The target is a DJ-1/PfpI domain-containing protein from Chaetothyriales, shown here as what may be a single domain: MAEINFGFLLIPLQLLDMAGPMDIVGNISHEVISLYGPAELAKTAPKINFFHIGPSMEPVQLTGGFKAQPTTTLADCPELDYLLVGGPSLEYAENLPKDMRNFIAEQSKTVKSLFTTCTGGLVVAATGVLDGVSATANHTVLDHGREVAPRVKWNGQKNWVVDGKFWTAAGAVAGMDMMASWVQQTYGTDLLHFSTMLLEYQPRDEDGNPVTFMNGRGEVVRVSR

The starting design was a 63-residue minibinder: SEELELVEFLMREFKKIYDIAKEPRDRLKAEGGDPFPIAFFERQMRKARRAYRELEAERDALQ

The predicted pose of the binder on its target:
């Protein structure tokens, strides 16, 4: 049974940018599959350690009046296999603290994949790690991204983009679609089926086409690689 | 044909979805646990079965 460390950077972000991907990934954990899934799938389901990483241990205000308690800090964060950065305000993204920039830059060197949703692409781009990388962010702000991070190969035609270890999604729902694609590619279609069944969620590909296997009638199933 | 192949592919996928829900439903019923997860998976089984049966009719009409 594989064990993975999956981090979420706690900045003042849109709640769904973090929560959607987190639920999709958490539903394939060995713990969840052992309780609610087929026994055969539990054999391949990973143990998942989630880390919610703040600049301090103080709660972080998210959208919707929600305050999130970090589980660790930038300084104390264990080695991560994956990091996801959700989207804050443009003002926050433009004024990213130095320790936060350094954390993202160092993590980008060692993680297997780095994910962004919404304006999280601008946060990560601000560190320079996306220079020369094909990426996207919330499409409403791509002109701004082109101004402040001109060396990034910004793509406004896809809902999410993969280039090497970087997975970048436009909006919060595109971030869920991106994460579903990552689950399918990394852990297979059966674990994806279970995760999306629990959410009654129908994923789409990077062009916005359904890749669903739930709901019956007349629906064309497309499964991303 | 491409249409027949797609229908048969979807039938296999909804059969897998049904089975993925059935195993935990059966296990939770045997354990005598919380009725909500049991009812949830039973609903998912019914949805998958309905989709399968509709596709089966489509497959038969294509022959």
């Amino acid at each position: 049974m594989a064990e993975i460390n999956f981090g979420f950077l706690l900045i003042p972000l849109q709640l769904l940018d973090m929560a959607g991907p987190m639920d999709i990934v958490g539903n394939i954990s060995h713990e969840v599959i052992s309780l609610y899934g087929p026994a055969e799938l539990a054999k391949t389901a990973p143990k998942i350690n989630f880390f919610h990483i703040g600049p301090s241990m103080e709660p972080v205000q998210l959208t919707g009046g929600f305050k999130a308690q970090p589980t660790t800090t930038l300084a104390d964060c264990p080695e991560l296999d994956y990091l996801l950065v959700g989207g804050p305000s443009l003002e926050y993204a433009e004024n990213l603290p130095k320790d936060m920039r350094n954390f993202i830059a160092e993590q980008s060197k060692t993680v297997k994949s780095l994910f962004t949703t919404c304006t999280g692409g601008l946060v990560v781009a601000a560190t320079g790690v996306l220079d020369g990388v094909s990426a996207t962010a919330n499409h409403t702000v791509l002109d701004h991204g082109r101004e402040v991070a001109p060396r990034v190969k910004w793509n406004g035609q896809k809902n999410w983009v993969v280039d090497g270890k970087f997975w970048t999604a436009a909006g919060a729902v595109a971030g869920m679609d991106m994460m579903a694609s990552w689950v399918q590619q990394t852990y297979g279609t059966d674990l994806l089926h279970f995760s999306t069944m629990l959410l009654e969620y129908q994923p789409r590909d990077e062009d916005g086409n359904p890749v669903t296997f739930m709901n019956g009638r007349g629906e064309v199933v497309r499964v991303s690689r | 044909s491409e249409e027949l192949e797609l229908v048969e592919f979807l039938m296999r996928e909804f059969k897998k979805i049904y089975d993925i829900a059935k195993e935990p439903r059966d296990r939770l019923k045997a354990e005598g646990g919380d009725p909500f997860p049991i009812a949830f998976f039973e609903r998912q089984m019914r949805k998958a079965r309905r989709a399968y049966r509709e596709l089966e009719a489509e497959r038969d009409a294509l022959q």

The binder laid two helices across a largely hydrophobic site formed by the target's Y36, F194, M197 and L198. Helix 1 brought I17, I20 and A21 to the target helix bearing H193 and M197, while F14 reached the target's loop residues F213 and M214. Helix 2 covered the hydrophobic patch with F40 and F41, and its R43, Q44 and K47 gathered around the target's E200. All structures and outcomes described here were computed, not measured. Each variant was made from the best design so far, called the baseline, and compared with it.

The first variant combined L10A and F14I in helix 1, and it scored above the starting design. The leucine had made no steady contact, whereas the smaller alanine sat against the target's F213. Isoleucine at position 14 kept the contact with F213 but gave up M214, and the binder's E23 lost a hydrogen bond to the backbone of target A39. Trimming these side chains may have let the helix settle against F213, though neither mutation can be credited alone. Both entered the baseline.

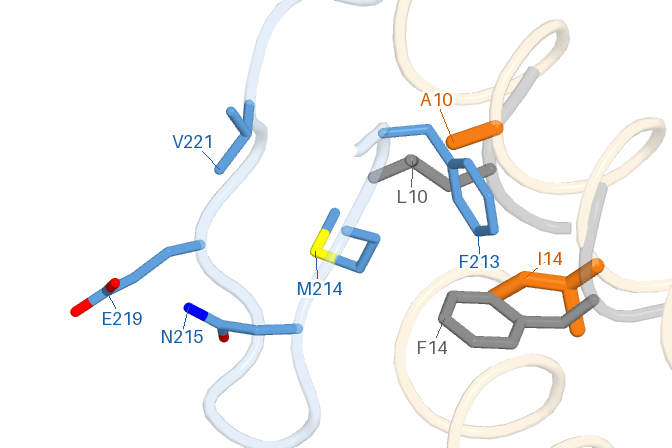
L10A and F14I beside the target's F213, M214 and E219, with old side chains in gray, new ones in orange and target residues in blue. Only one of the repeated predictions is pictured each time, with dashes for its possible hydrogen bonds; the text follows the consensus of the predictions, so the two can differ.

E54Q, toward the end of helix 2, was predicted to boost binding. The glutamate had no lasting partner, but glutamine lay against the target's V220 and hydrogen-bonded to its backbone. An amide can donate a hydrogen bond where a carboxylate cannot, and losing the negative charge may also have eased the approach to the target's E219. The binder shifted its pose, bringing L6 to F213, I14 to M214, and K47 into a hydrogen bond with the backbone of G216. The mutation was kept.

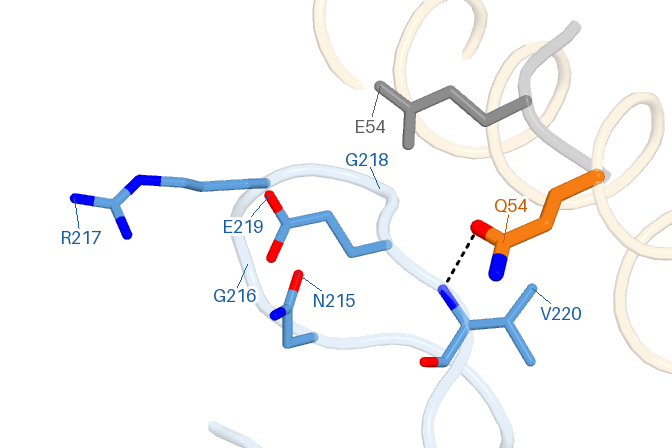
E54Q and the target loop from N215 to V220.

F40R was predicted to destabilize the complex severely. The binder's phenylalanine had spanned the target's M197, L198 and E200, while arginine retained only L198 and formed no salt bridge with the nearby glutamate. The binder's F41 also lost L198, its P24 lost Y36, and its Q44 no longer hydrogen-bonded to E200. A flexible, charged side chain was probably a poor replacement for a broad ring over this greasy surface, and F40 stayed.

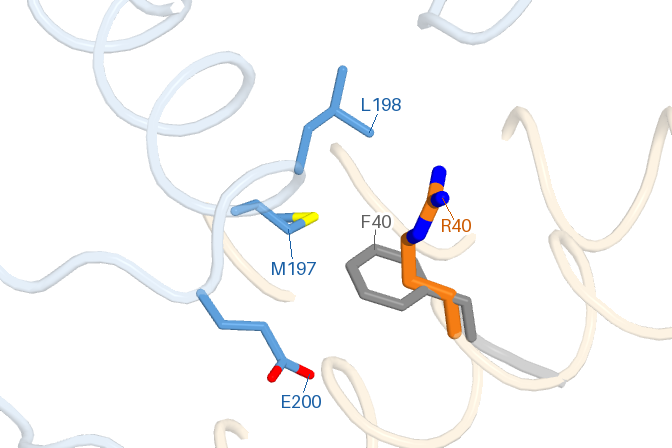
F40R with the target's M197, L198 and E200.

Next came Q54L, which scored below the baseline. Leucine still touched the target's V220 but could not hydrogen-bond to its backbone. The binder's K47 traded its packing against G216 for R217, and both R50 and A51 lost their contacts with the target's G218, including a backbone-to-backbone hydrogen bond from A51. This suggests that glutamine's amide helped hold the loop alongside helix 2, a job that hydrophobic contact alone did not do.

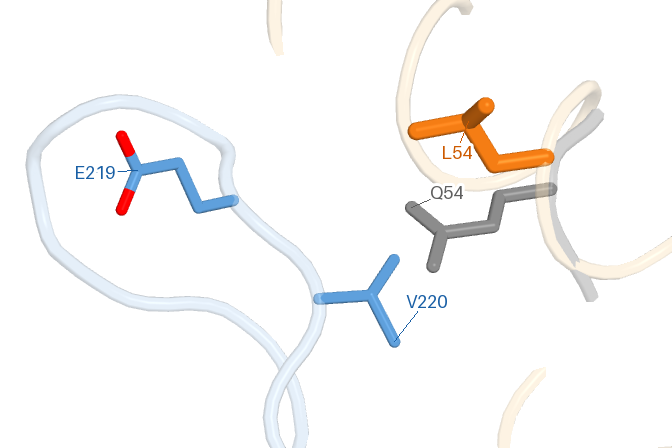
Q54L next to the target's E219 and V220.

Pairing I17L with F40L was computed to be unfavorable. At binder position 17, leucine met the same target residues as isoleucine, H193 and M214. At position 40, it only grazed M197 and L198, which the ring had covered. The binder's K47 gained contact with M214, but the hydrogen bonds from E13 to H193 and from Q44 to E200 disappeared. Thinner coverage at position 40 would fit the F40R result, although I17L may have contributed too. Neither was kept.

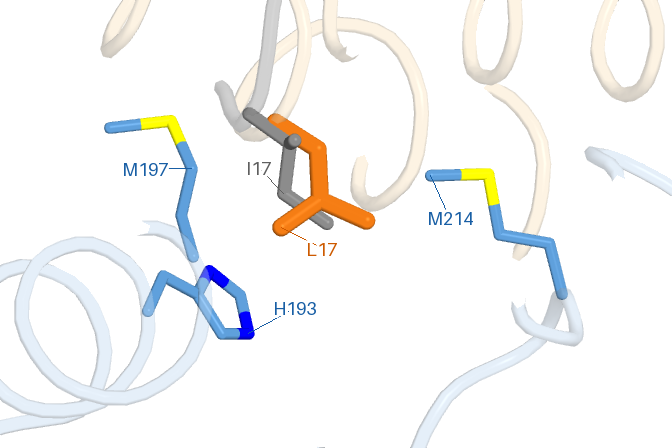
I17L among the target's H193, M197 and M214.

P37M, in helix 2, was predicted to be helpful. Proline and methionine both rested against the target's Y36, so the contacts alone do not explain the gain. Methionine's longer, flexible side chain may have fitted the aromatic ring more closely, and replacing proline also restores a backbone NH. M37 joined A10, I14 and Q54 in the baseline.

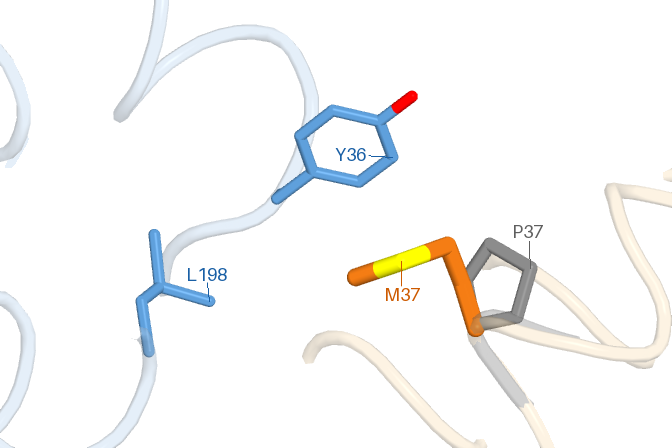
P37M near the target's Y36 and L198.

A10F was predicted to diminish binding. The new ring touched the target's F213, just as alanine had, without finding another partner. Elsewhere, the binder's I17 lost M214 while its K47 picked up G218. The extra bulk may have propped helix 1 away from the loop, so A10 remained.

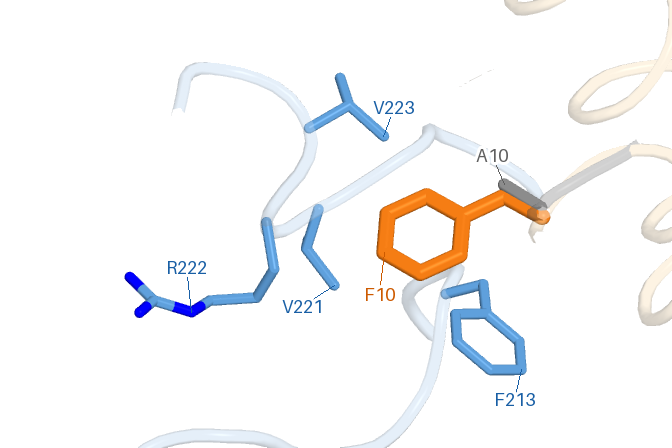
A10F with the target's F213, V221, R222 and V223.

The variant carrying E23R and R50L scored far below the baseline. In helix 1, R23 preserved the contact with the target's P38 and added a salt bridge to the target's E40. In helix 2, the original R50 had hydrogen-bonded to the backbone of R217, lain against G218 and formed a salt bridge with E219, whereas leucine merely brushed R217 and G218. The binder's L6 also lost R225. Removing arginine's polar hold on the loop is a plausible cause, but the mutations were not separated, and both were dropped.

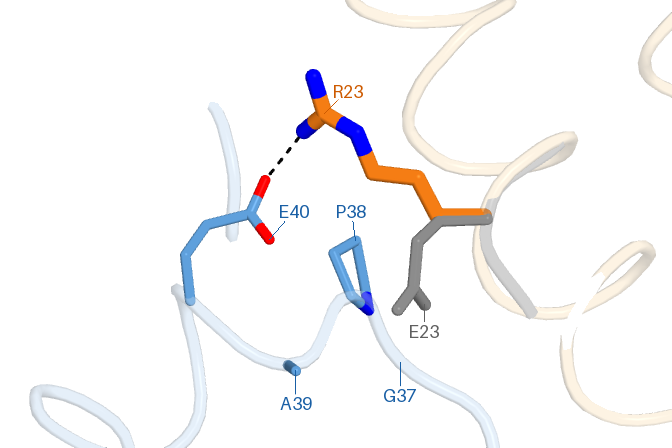
E23R beside the target's G37, P38, A39 and E40.

F9L was predicted to be harmless, scoring about level with the baseline. Leucine maintained the contact with the target's F213, although neither it nor the binder's L6 reached R225 any longer. Those contacts with R225 seem to have mattered little. With nothing gained, F9 was retained.

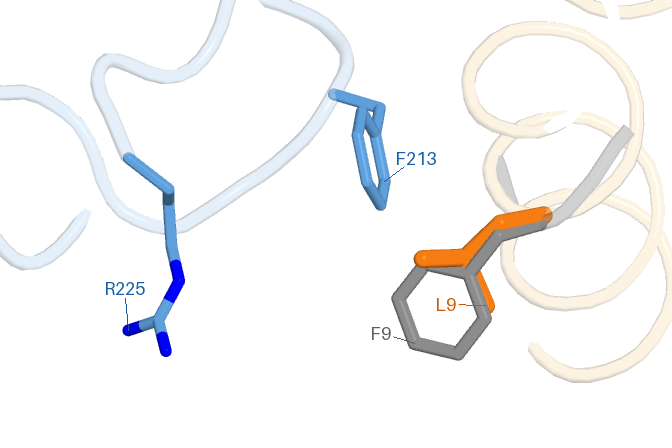
F9L with the target's F213 and R225.

Together, P24F and A48W were computed to be strongly unfavorable. The binder's P24 had nestled against the target's Y36 and G37, but phenylalanine instead met P38, L41, D190 and F194. The binder's A48 had hardly reached M214, whereas tryptophan engaged Q202, T212 and M214. The whole binder moved, making new contacts through I17, R27 and L28 while losing the E13 hydrogen bond to H193 and the contact between I14 and M214. The large rings probably forced a poorer overall fit despite their added partners, and the baseline was unchanged.

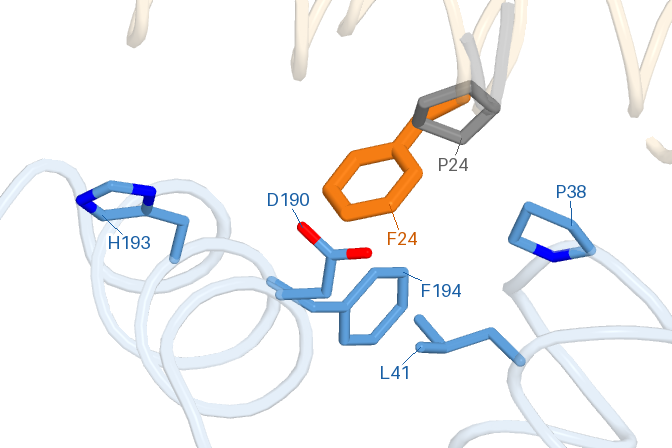
P24F with the target's P38, L41, D190, H193 and F194, the old binder superimposed on the new pose.

V7Y with A21W, both in helix 1, was predicted to be very harmful. Tyrosine reached the target's V223 from a position that had lacked a steady contact, and tryptophan added F194 to alanine's partner, M197. However, the target's H193 lost both its hydrogen bond with E13 and its contact with I20, and the binder's L6 left R225. Tryptophan may have wedged the helices of binder and target apart, though the tyrosine's share is unknown. The pair was discarded.

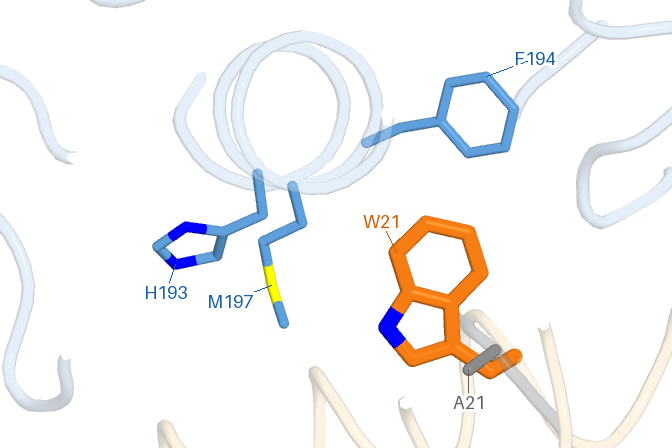
A21W facing the target's H193, F194 and M197.

K16R and M37L together were computed to be neutral. The baseline's lysine made only marginal contact with the target's D190, and arginine formed a salt bridge there. Leucine, like methionine, touched the target's Y36, but the binder's P24 and F41 both lost that tyrosine, and F41 also lost L198. A polar gain may have offset looser packing, or both effects may have been small. The baseline kept K16 and M37.

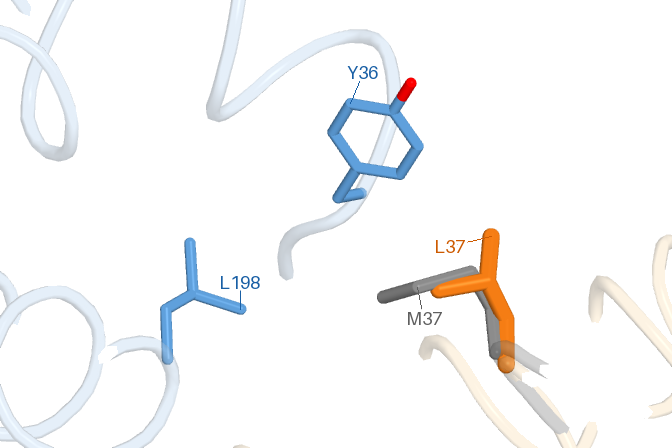
M37L near the target's Y36 and L198.

I17T was predicted to diminish binding sharply. Isoleucine had bridged the target's H193 and M214, while the shorter, more polar threonine only skimmed these residues and M197. The binder's E13 and I20 both lost their hold on H193, and a new contact between K47 and G218 did not compensate. Position 17 appears to need enough hydrocarbon to fill the space between the target's helix and loop, so I17 stayed.

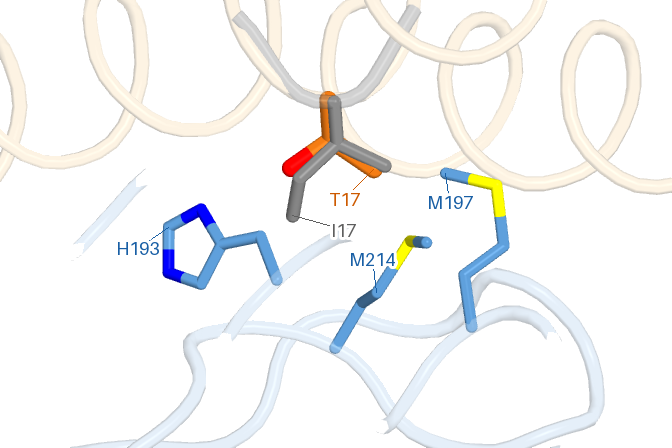
I17T among the target's H193, M197 and M214.

A10V scored about the same as the baseline. Valine added the target's V223 to the existing F213 contact, and the binder's L6 and F9 reached S224. In exchange, I14 lost F213, I17 lost M214, and E13 came close to the like-charged D190 of the target. This position seemed to tolerate a modest increase in size where it had not tolerated phenylalanine, but valine offered no advantage and was not adopted.

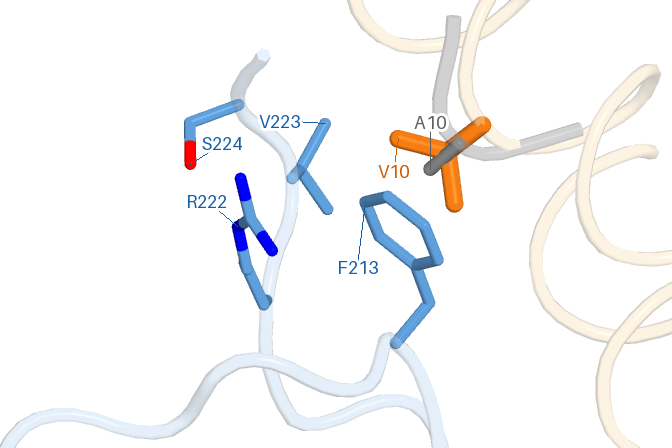
A10V with the target's F213, R222, V223 and S224.

F9Y combined with E23R was predicted to destabilize the complex. Tyrosine kept the target's F213 but lost R225, and arginine again touched P38 and formed a salt bridge with the target's E40. The binder's I17 lost M214. Since F9L had shed R225 without a penalty, that loss is an unlikely explanation by itself. E23R was never tested alone, but its salt bridge did not rescue either variant that carried it. Both mutations were set aside.

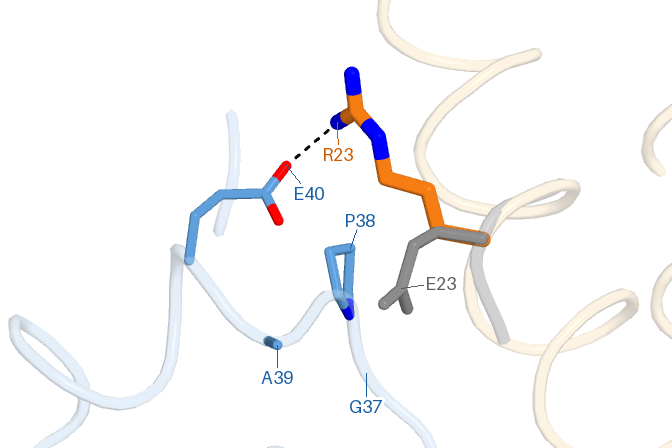
E23R alongside the target's G37, P38, A39 and E40.

The best design overall carried L10A, F14I, P37M and E54Q. It scored far above the starting design, with a confidently predicted interface, and its sequence was: SEELELVEFAMREIKKIYDIAKEPRDRLKAEGGDPFMIAFFERQMRKARRAYRQLEAERDALQ

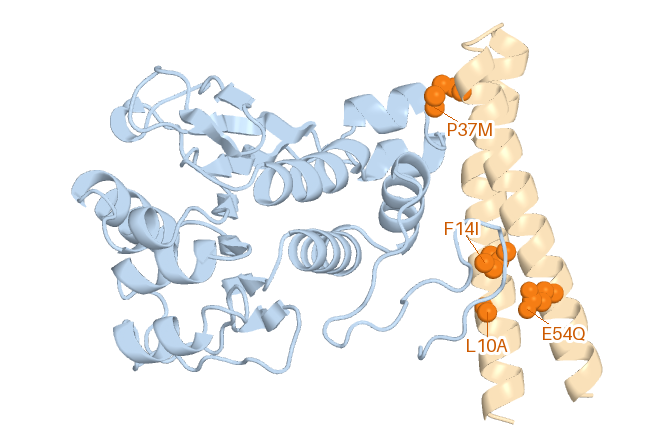
The final complex, with the target in pale blue, the binder in pale orange and the side chains that differ from the start as orange spheres.

For this target, the predictions favor a snug hydrophobic center. The binder's F40 and F41 cover the target's M197 and L198, with an aromatic ring preferred at position 40, while I17 and I20 supply aliphatic bulk around H193 and M37 meets Y36. Against the target's F213, the favored pairing is a small residue at binder position 10 with isoleucine at 14.

Around that center, the predictions favor polar partners: the binder's E13 for H193, R43, Q44 and K47 for E200, R50 for E219 and the R217 backbone, and the amide of Q54 for the V220 backbone. They argue against arginine at binder position 40, threonine at 17, phenylalanine at 10, and glutamate or leucine at 54. More tentatively, because these mutations came in pairs, they also discourage removing R50, putting arginine at 23, or placing large rings at 7, 21, 24 and 48.